Side-chain replacements in a minibinder against a ricin B lectin domain-containing protein

The target was a ricin B lectin domain-containing protein from Arthrodermataceae.

Target sequence: MHVASLVIALYAFAANVSAQKHPDYYTVIKNLQNGLNVTLNGTRRSVEFGAGSPCRYWKSYDAGNTKNWRYYGIAGSGYYVYLRYLKYLSGAIAQADTTAPSLFRLENDEHASYIISLETDATGQKLAWTAETNATDPRGNMIVKLRPYDRSDNQKFALTEEYINPDDC

Starting binder sequence: MDPLVLAIASGDFETALFILRDDDVDPDAVHLFLLAVLHSDSPEAREMKARLRDALRDNVTPEQIAAMDPERRAIYDELMAA

All structures and binding outcomes described here were computed, and none was measured.

The first design combined p.Ala29Lys and p.Glu71Tyr in the binder and was far inferior by the score to the starting sequence, which remained the template, meaning the best design so far. Ala29, in helix 3, had only grazed target Ala63, whereas Glu71, in helix 6, had formed a salt bridge with target Lys59 and hydrogen bonds with target Tyr61 and Tyr82. The variant could not be placed reliably. Disruption of that polar network was a plausible cause, although neither replacement was isolated.

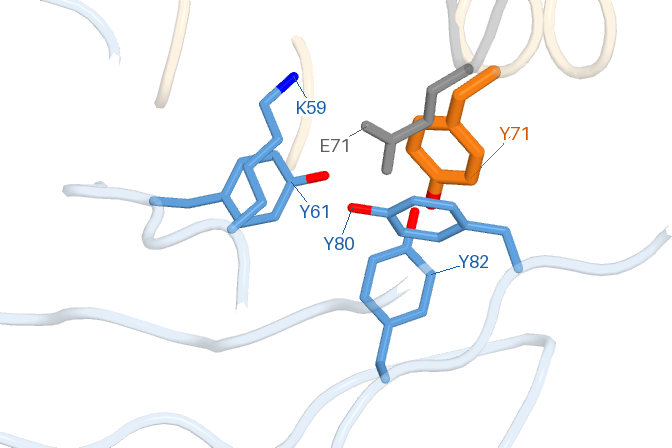
Replacement p.Glu71Tyr on the template's pose, with the old side chain gray, the new one orange, and target Lys59, Tyr61, Tyr80 and Tyr82 blue. Dashes in these pictures mark polar contacts in a single prediction; some don't hold up in repeat predictions, and the text doesn't count them.

Two replacements in helix 3, p.Asp28His and p.Leu34Lys, were predicted to weaken binding greatly. Binder Asp28 had lain against target Tyr61 and hydrogen-bonded to the backbone of target Asp62, while Leu34 had touched target Phe13. No dependable complex emerged. A bulkier ring at the first site or a charge at the second, nonpolar site might have been responsible.

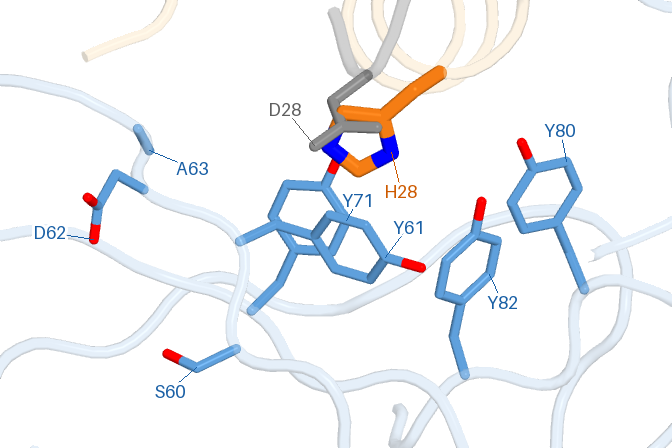
Replacement p.Asp28His near target Tyr61, Asp62 and Tyr71.

With p.Leu20Val in helix 2 and p.Ile75Tyr in helix 6, the binder was far inferior by the score, and its placement became uncertain. Leu20 had merely brushed target Ile8, and Ile75 had no regular partner, so the old contacts did not explain the loss.

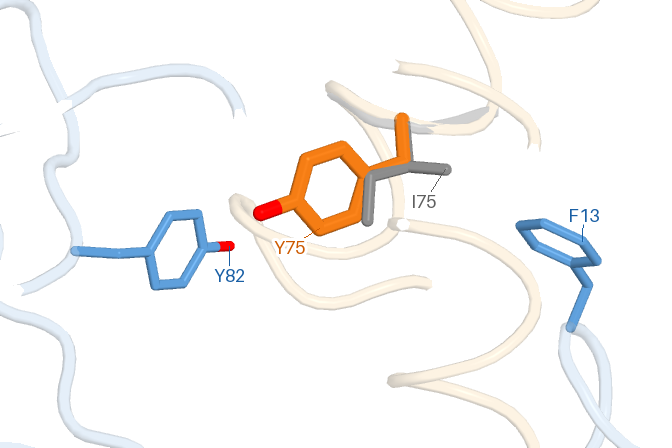
Replacement p.Ile75Tyr on the template's pose, with target Phe13 and Tyr82.

Pairing p.Phe13Asn in binder helix 2 with p.Arg51Ala in helix 4 sharply weakened predicted binding and left no credible arrangement of the complex. The binder's Phe13 had made no lasting target contact, and Arg51 had scarcely reached target His2. An effect on the binder's own fold was possible but unproven.

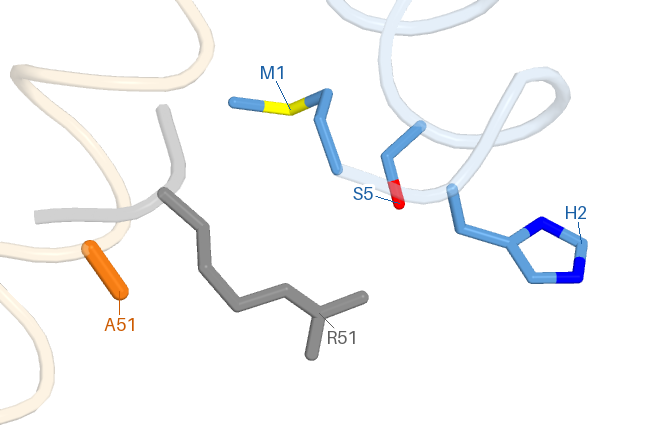
Replacement p.Arg51Ala on the template's pose, with target Met1, His2 and Ser5.

The single replacement p.Leu56Phe, in helix 4, left the score essentially unchanged and was not retained. Unlike the leucine, the phenylalanine reached target Ala9 and Phe13. The binder shifted, and its Leu17 met target Val3, but the added nonpolar contact brought no clear advantage.

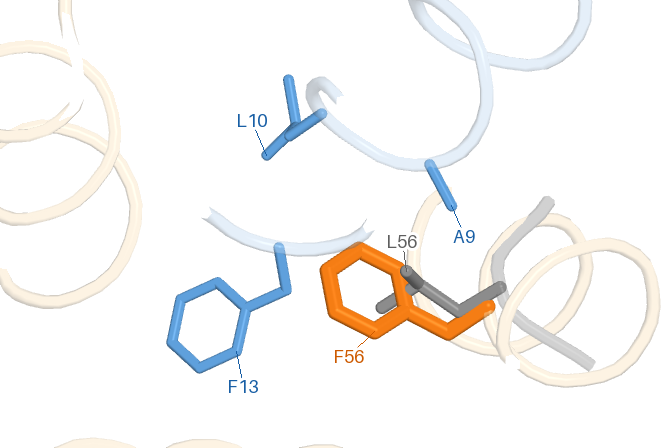
Replacement p.Leu56Phe beside target Ala9, Leu10 and Phe13.

Introduced alone, p.Glu71Trp was predicted to weaken binding severely. No trustworthy binding geometry was obtained. Tryptophan is bulky and cannot accept hydrogen bonds as a carboxylate does, so it probably could not stand in for glutamate among target Tyr61, Tyr80 and Tyr82.

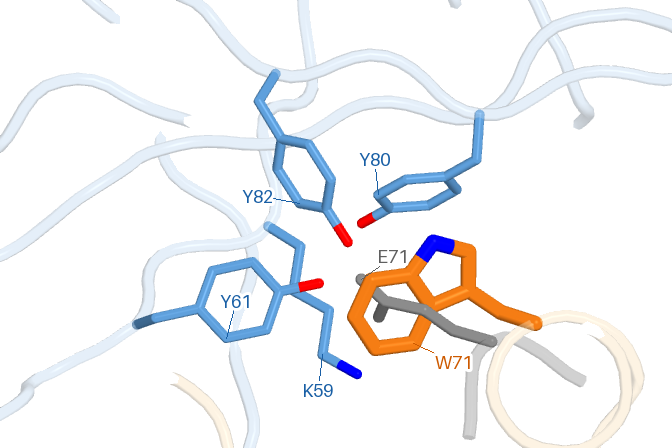
Replacement p.Glu71Trp on the template's pose, with target Lys59, Tyr61, Tyr80 and Tyr82.

At the binder's amino terminus, p.Met1Glu gave a design far superior by the score, which became the template. Methionine had rested on target Leu118, whereas glutamate only skimmed target Thr66. The binder moved, and its Asp2 settled against target Asn65, Thr66 and Trp69. Binder His39 lost its hydrogen bond to the backbone of target Thr99, and Asp69 its salt bridge with target Lys59. The benefit therefore seemed indirect, perhaps arising from closer seating of Asp2 on the target loop.

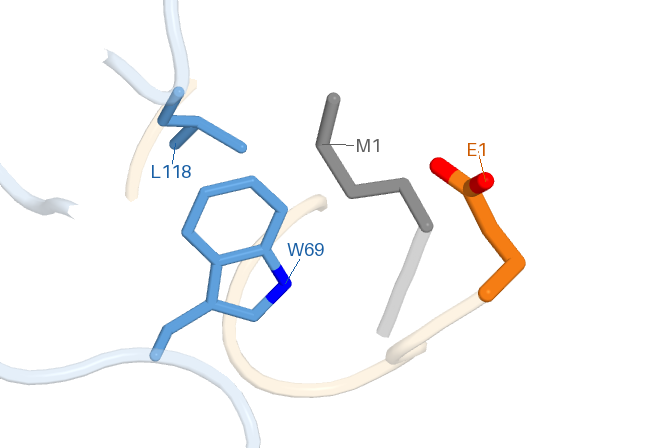
Replacement p.Met1Glu with target Trp69 and Leu118.

The design carrying p.Asp69Met and p.Arg72Leu was inferior to this new template by the score. Binder loop position 69 had no stable partner before or after. In helix 6, leucine removed a positive charge near target Lys59 and reached target Phe13, both seemingly favorable changes. Elsewhere some contacts formed, while binder Asp2 lost its packing against target Thr66. The contacts gave no clear explanation.

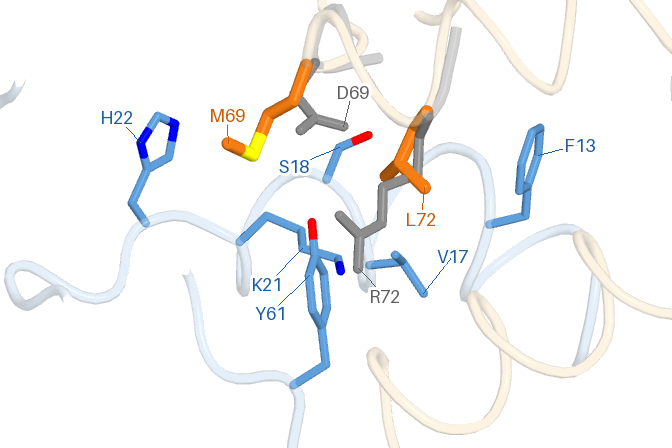
Replacements p.Arg72Leu and p.Asp69Met near target Phe13, Val17 and Tyr61.

Together, p.Asp26Gly and p.Glu78Arg were predicted to strengthen binding, and both entered the template. Glycine gave up the salt bridge between the binder's loop and target Lys67, while arginine extended from helix 6 to target Thr99, where glutamate had made no steady contact. Binder Asp28 gained packing against target Asp62, although Leu4 and His39 lost contacts. Either a more flexible loop or the longer reach of arginine could have outweighed the losses.

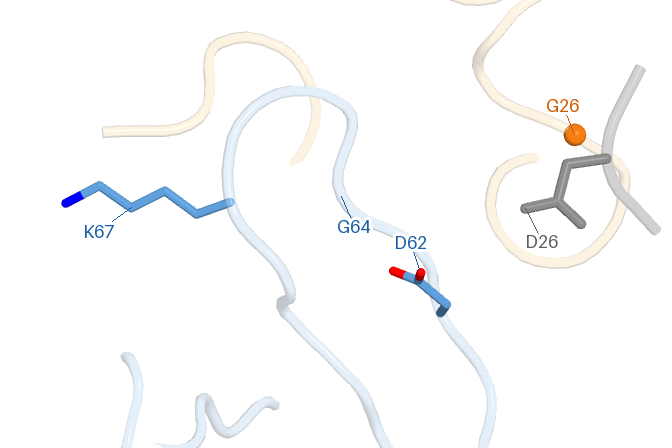
Replacement p.Asp26Gly near target Asp62, Gly64 and Lys67.

The next design joined p.Leu56Phe to p.Val60Trp, proved superior by the score, and became the template. Leu56 had contacted target Ile8, and Val60, in the following loop, had lightly touched target Ile8 and Ala12. In the shifted complex, Phe56 lay against target Ala9, Leu10 and Phe13, and Trp60 against target Ala12, Phe13 and Asn16. The rings presumably covered this largely hydrophobic segment more fully. The earlier neutral result for p.Leu56Phe suggested a role for tryptophan or for the pairing, though it came from a different template.

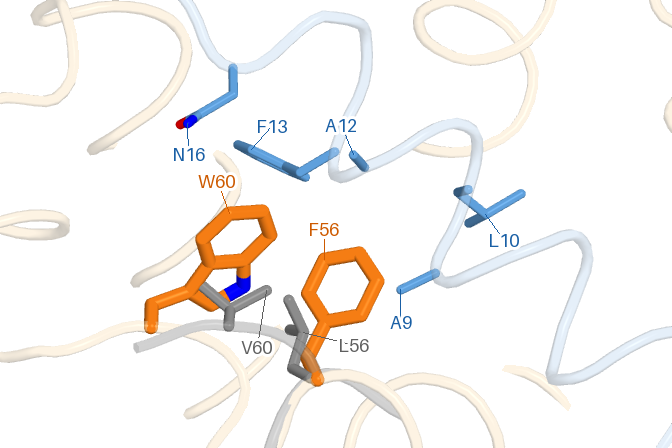
Replacements p.Val60Trp and p.Leu56Phe, with the old binder laid onto the new pose, beside target Ala9, Leu10, Ala12, Phe13 and Asn16.

Predicted binding weakened when p.Leu52Ala accompanied the reversion p.Phe56Leu in helix 4. Alanine hardly reached target Leu6 and Leu10, against which Leu52 had nestled, and Leu56 kept only target Leu10 among the phenylalanine's partners. Reduced hydrophobic coverage was a likely cause, but the share of each replacement was unknown.

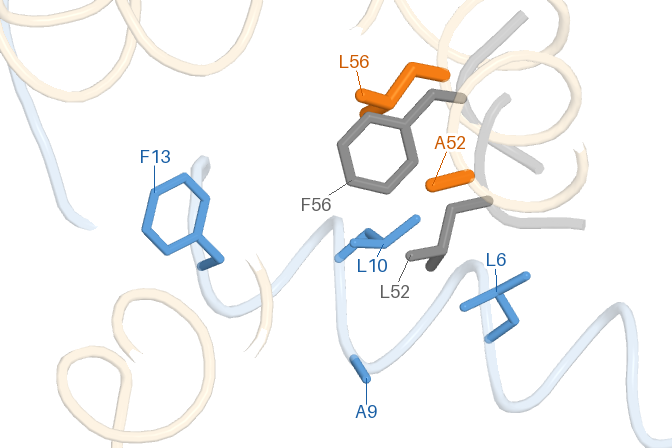
Replacements p.Phe56Leu and p.Leu52Ala with target Leu6, Ala9, Leu10 and Phe13.

The charge reversal p.Glu71Arg was far inferior by the score. Arginine still touched target Tyr61 and Tyr80, but it hydrogen-bonded to target Tyr71 and Tyr82, whereas glutamate had bonded to Tyr61 and Tyr82. Binder His31 lost its packing against target Tyr61 and its hydrogen bond to target Tyr71. Like the tyrosine and tryptophan designs, this suggested that the site favored a compact acceptor that left room for its neighbors.

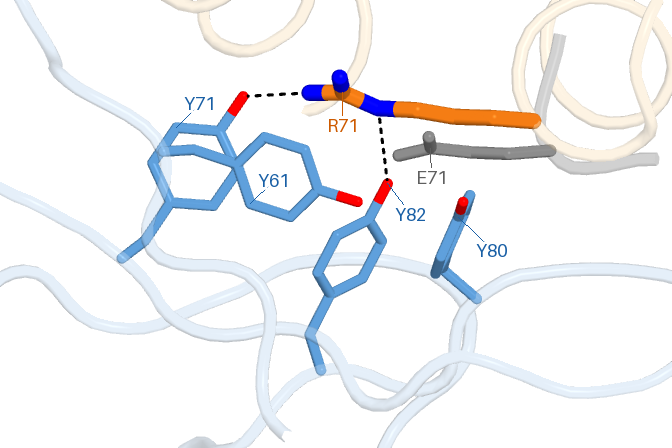
Replacement p.Glu71Arg among target Tyr61, Tyr71, Tyr80 and Tyr82.

Combining p.Asp2Thr with p.Leu35Gln was predicted to weaken binding greatly, and the binder found no reliable position. Asp2 had hydrogen-bonded to the backbone of target Asn65 and Thr66 and to the Thr66 side chain, while Leu35, in helix 3, had leaned on target Tyr82 and Pro101. Losing the carboxylate, making a nonpolar contact polar, or both could have accounted for the result.

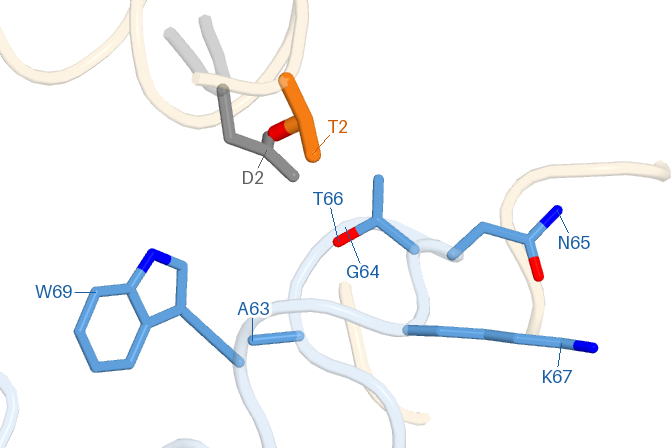
Replacement p.Asp2Thr beside target Gly64, Asn65, Thr66 and Trp69.

A design with p.His39Trp and p.Arg78Leu was far inferior by the score. In helix 3, His39 had hydrogen-bonded to target Arg84; tryptophan instead bonded to the backbone of target Thr98 and spread over Thr98, Thr99 and Ala100. Leu78 lost the arginine's packing against target Thr99 and its hydrogen bond to that backbone. The larger ring apparently did not compensate for the polar contacts removed.

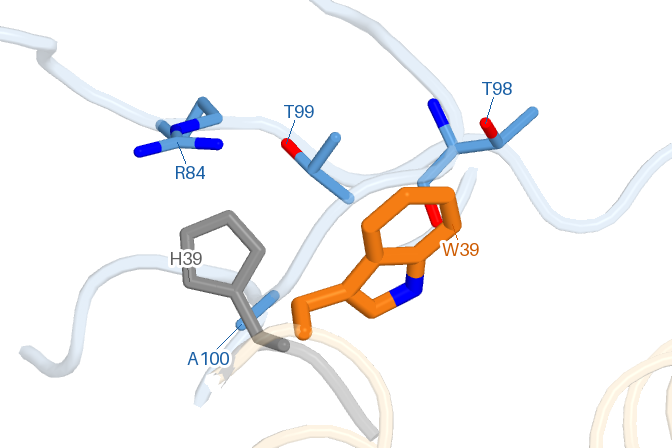
Replacement p.His39Trp near target Arg84, Thr98, Thr99 and Ala100.

The replacement p.Arg72Lys made little difference to predicted binding and was not adopted. Lysine preserved contact with target Phe13 and Val17, added packing against target Ala14, and moved the hydrogen bond from the backbone of Ala14 to that of Asn16. Either long, basic side chain seemed to suit this position.

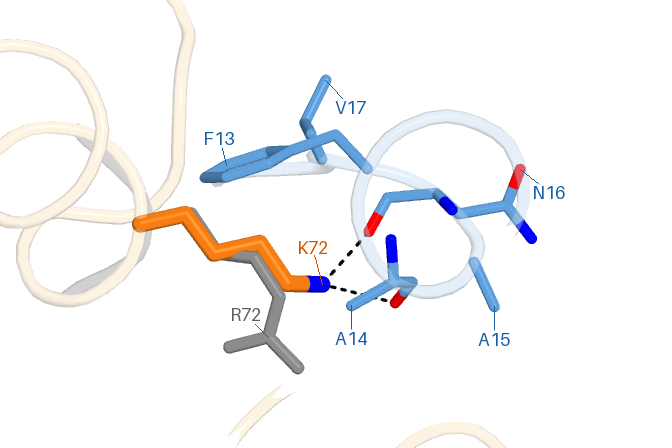
Replacement p.Arg72Lys beside target Phe13, Ala14, Asn16 and Val17.

The best design overall carried p.Met1Glu, p.Asp26Gly, p.Leu56Phe, p.Val60Trp and p.Glu78Arg. It was far superior to the start by the score, and its interface was predicted with confidence.

Final binder sequence: EDPLVLAIASGDFETALFILRDDDVGPDAVHLFLLAVLHSDSPEAREMKARLRDAFRDNWTPEQIAAMDPERRAIYDRLMAA

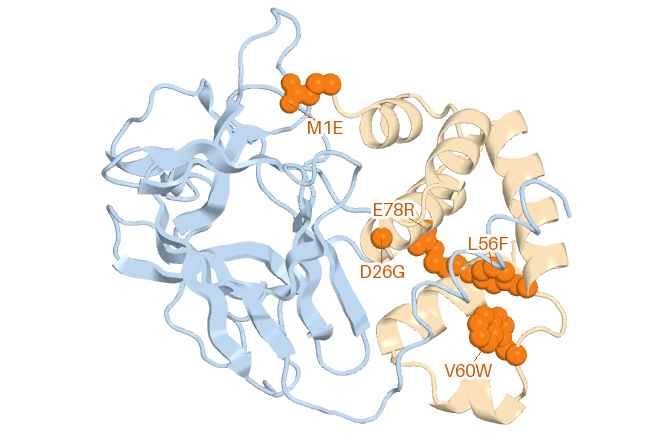
The whole final complex, with the target pale blue, the binder pale orange, and side chains that differ from the start as orange spheres.

The predictions favored a binder that engaged the target's tyrosine-rich strands through Asp28, His31 and Glu71, with nonpolar support from Leu32 and Leu35. At the target's loops they favored hydrogen-bonding side chains: binder Asp2 at Asn65 and Thr66, His39 at Arg84, and Arg78 at Thr99. The target's hydrophobic amino-terminal segment was best matched by binder leucines 17, 20, 34 and 52, together with Phe56 and Trp60. Glutamate was preferred to methionine at binder position 1, Gly26 was favored in company with Arg78, and position 72 accepted arginine or lysine.

The clearest thing to avoid, according to the predictions, was an aromatic or basic residue in place of binder Glu71. Paired replacements also argued, less specifically, against altering Asp2, Asp28, His39 or Arg78, putting polar groups at positions 34 and 35, or shrinking the side chains at positions 52 and 56.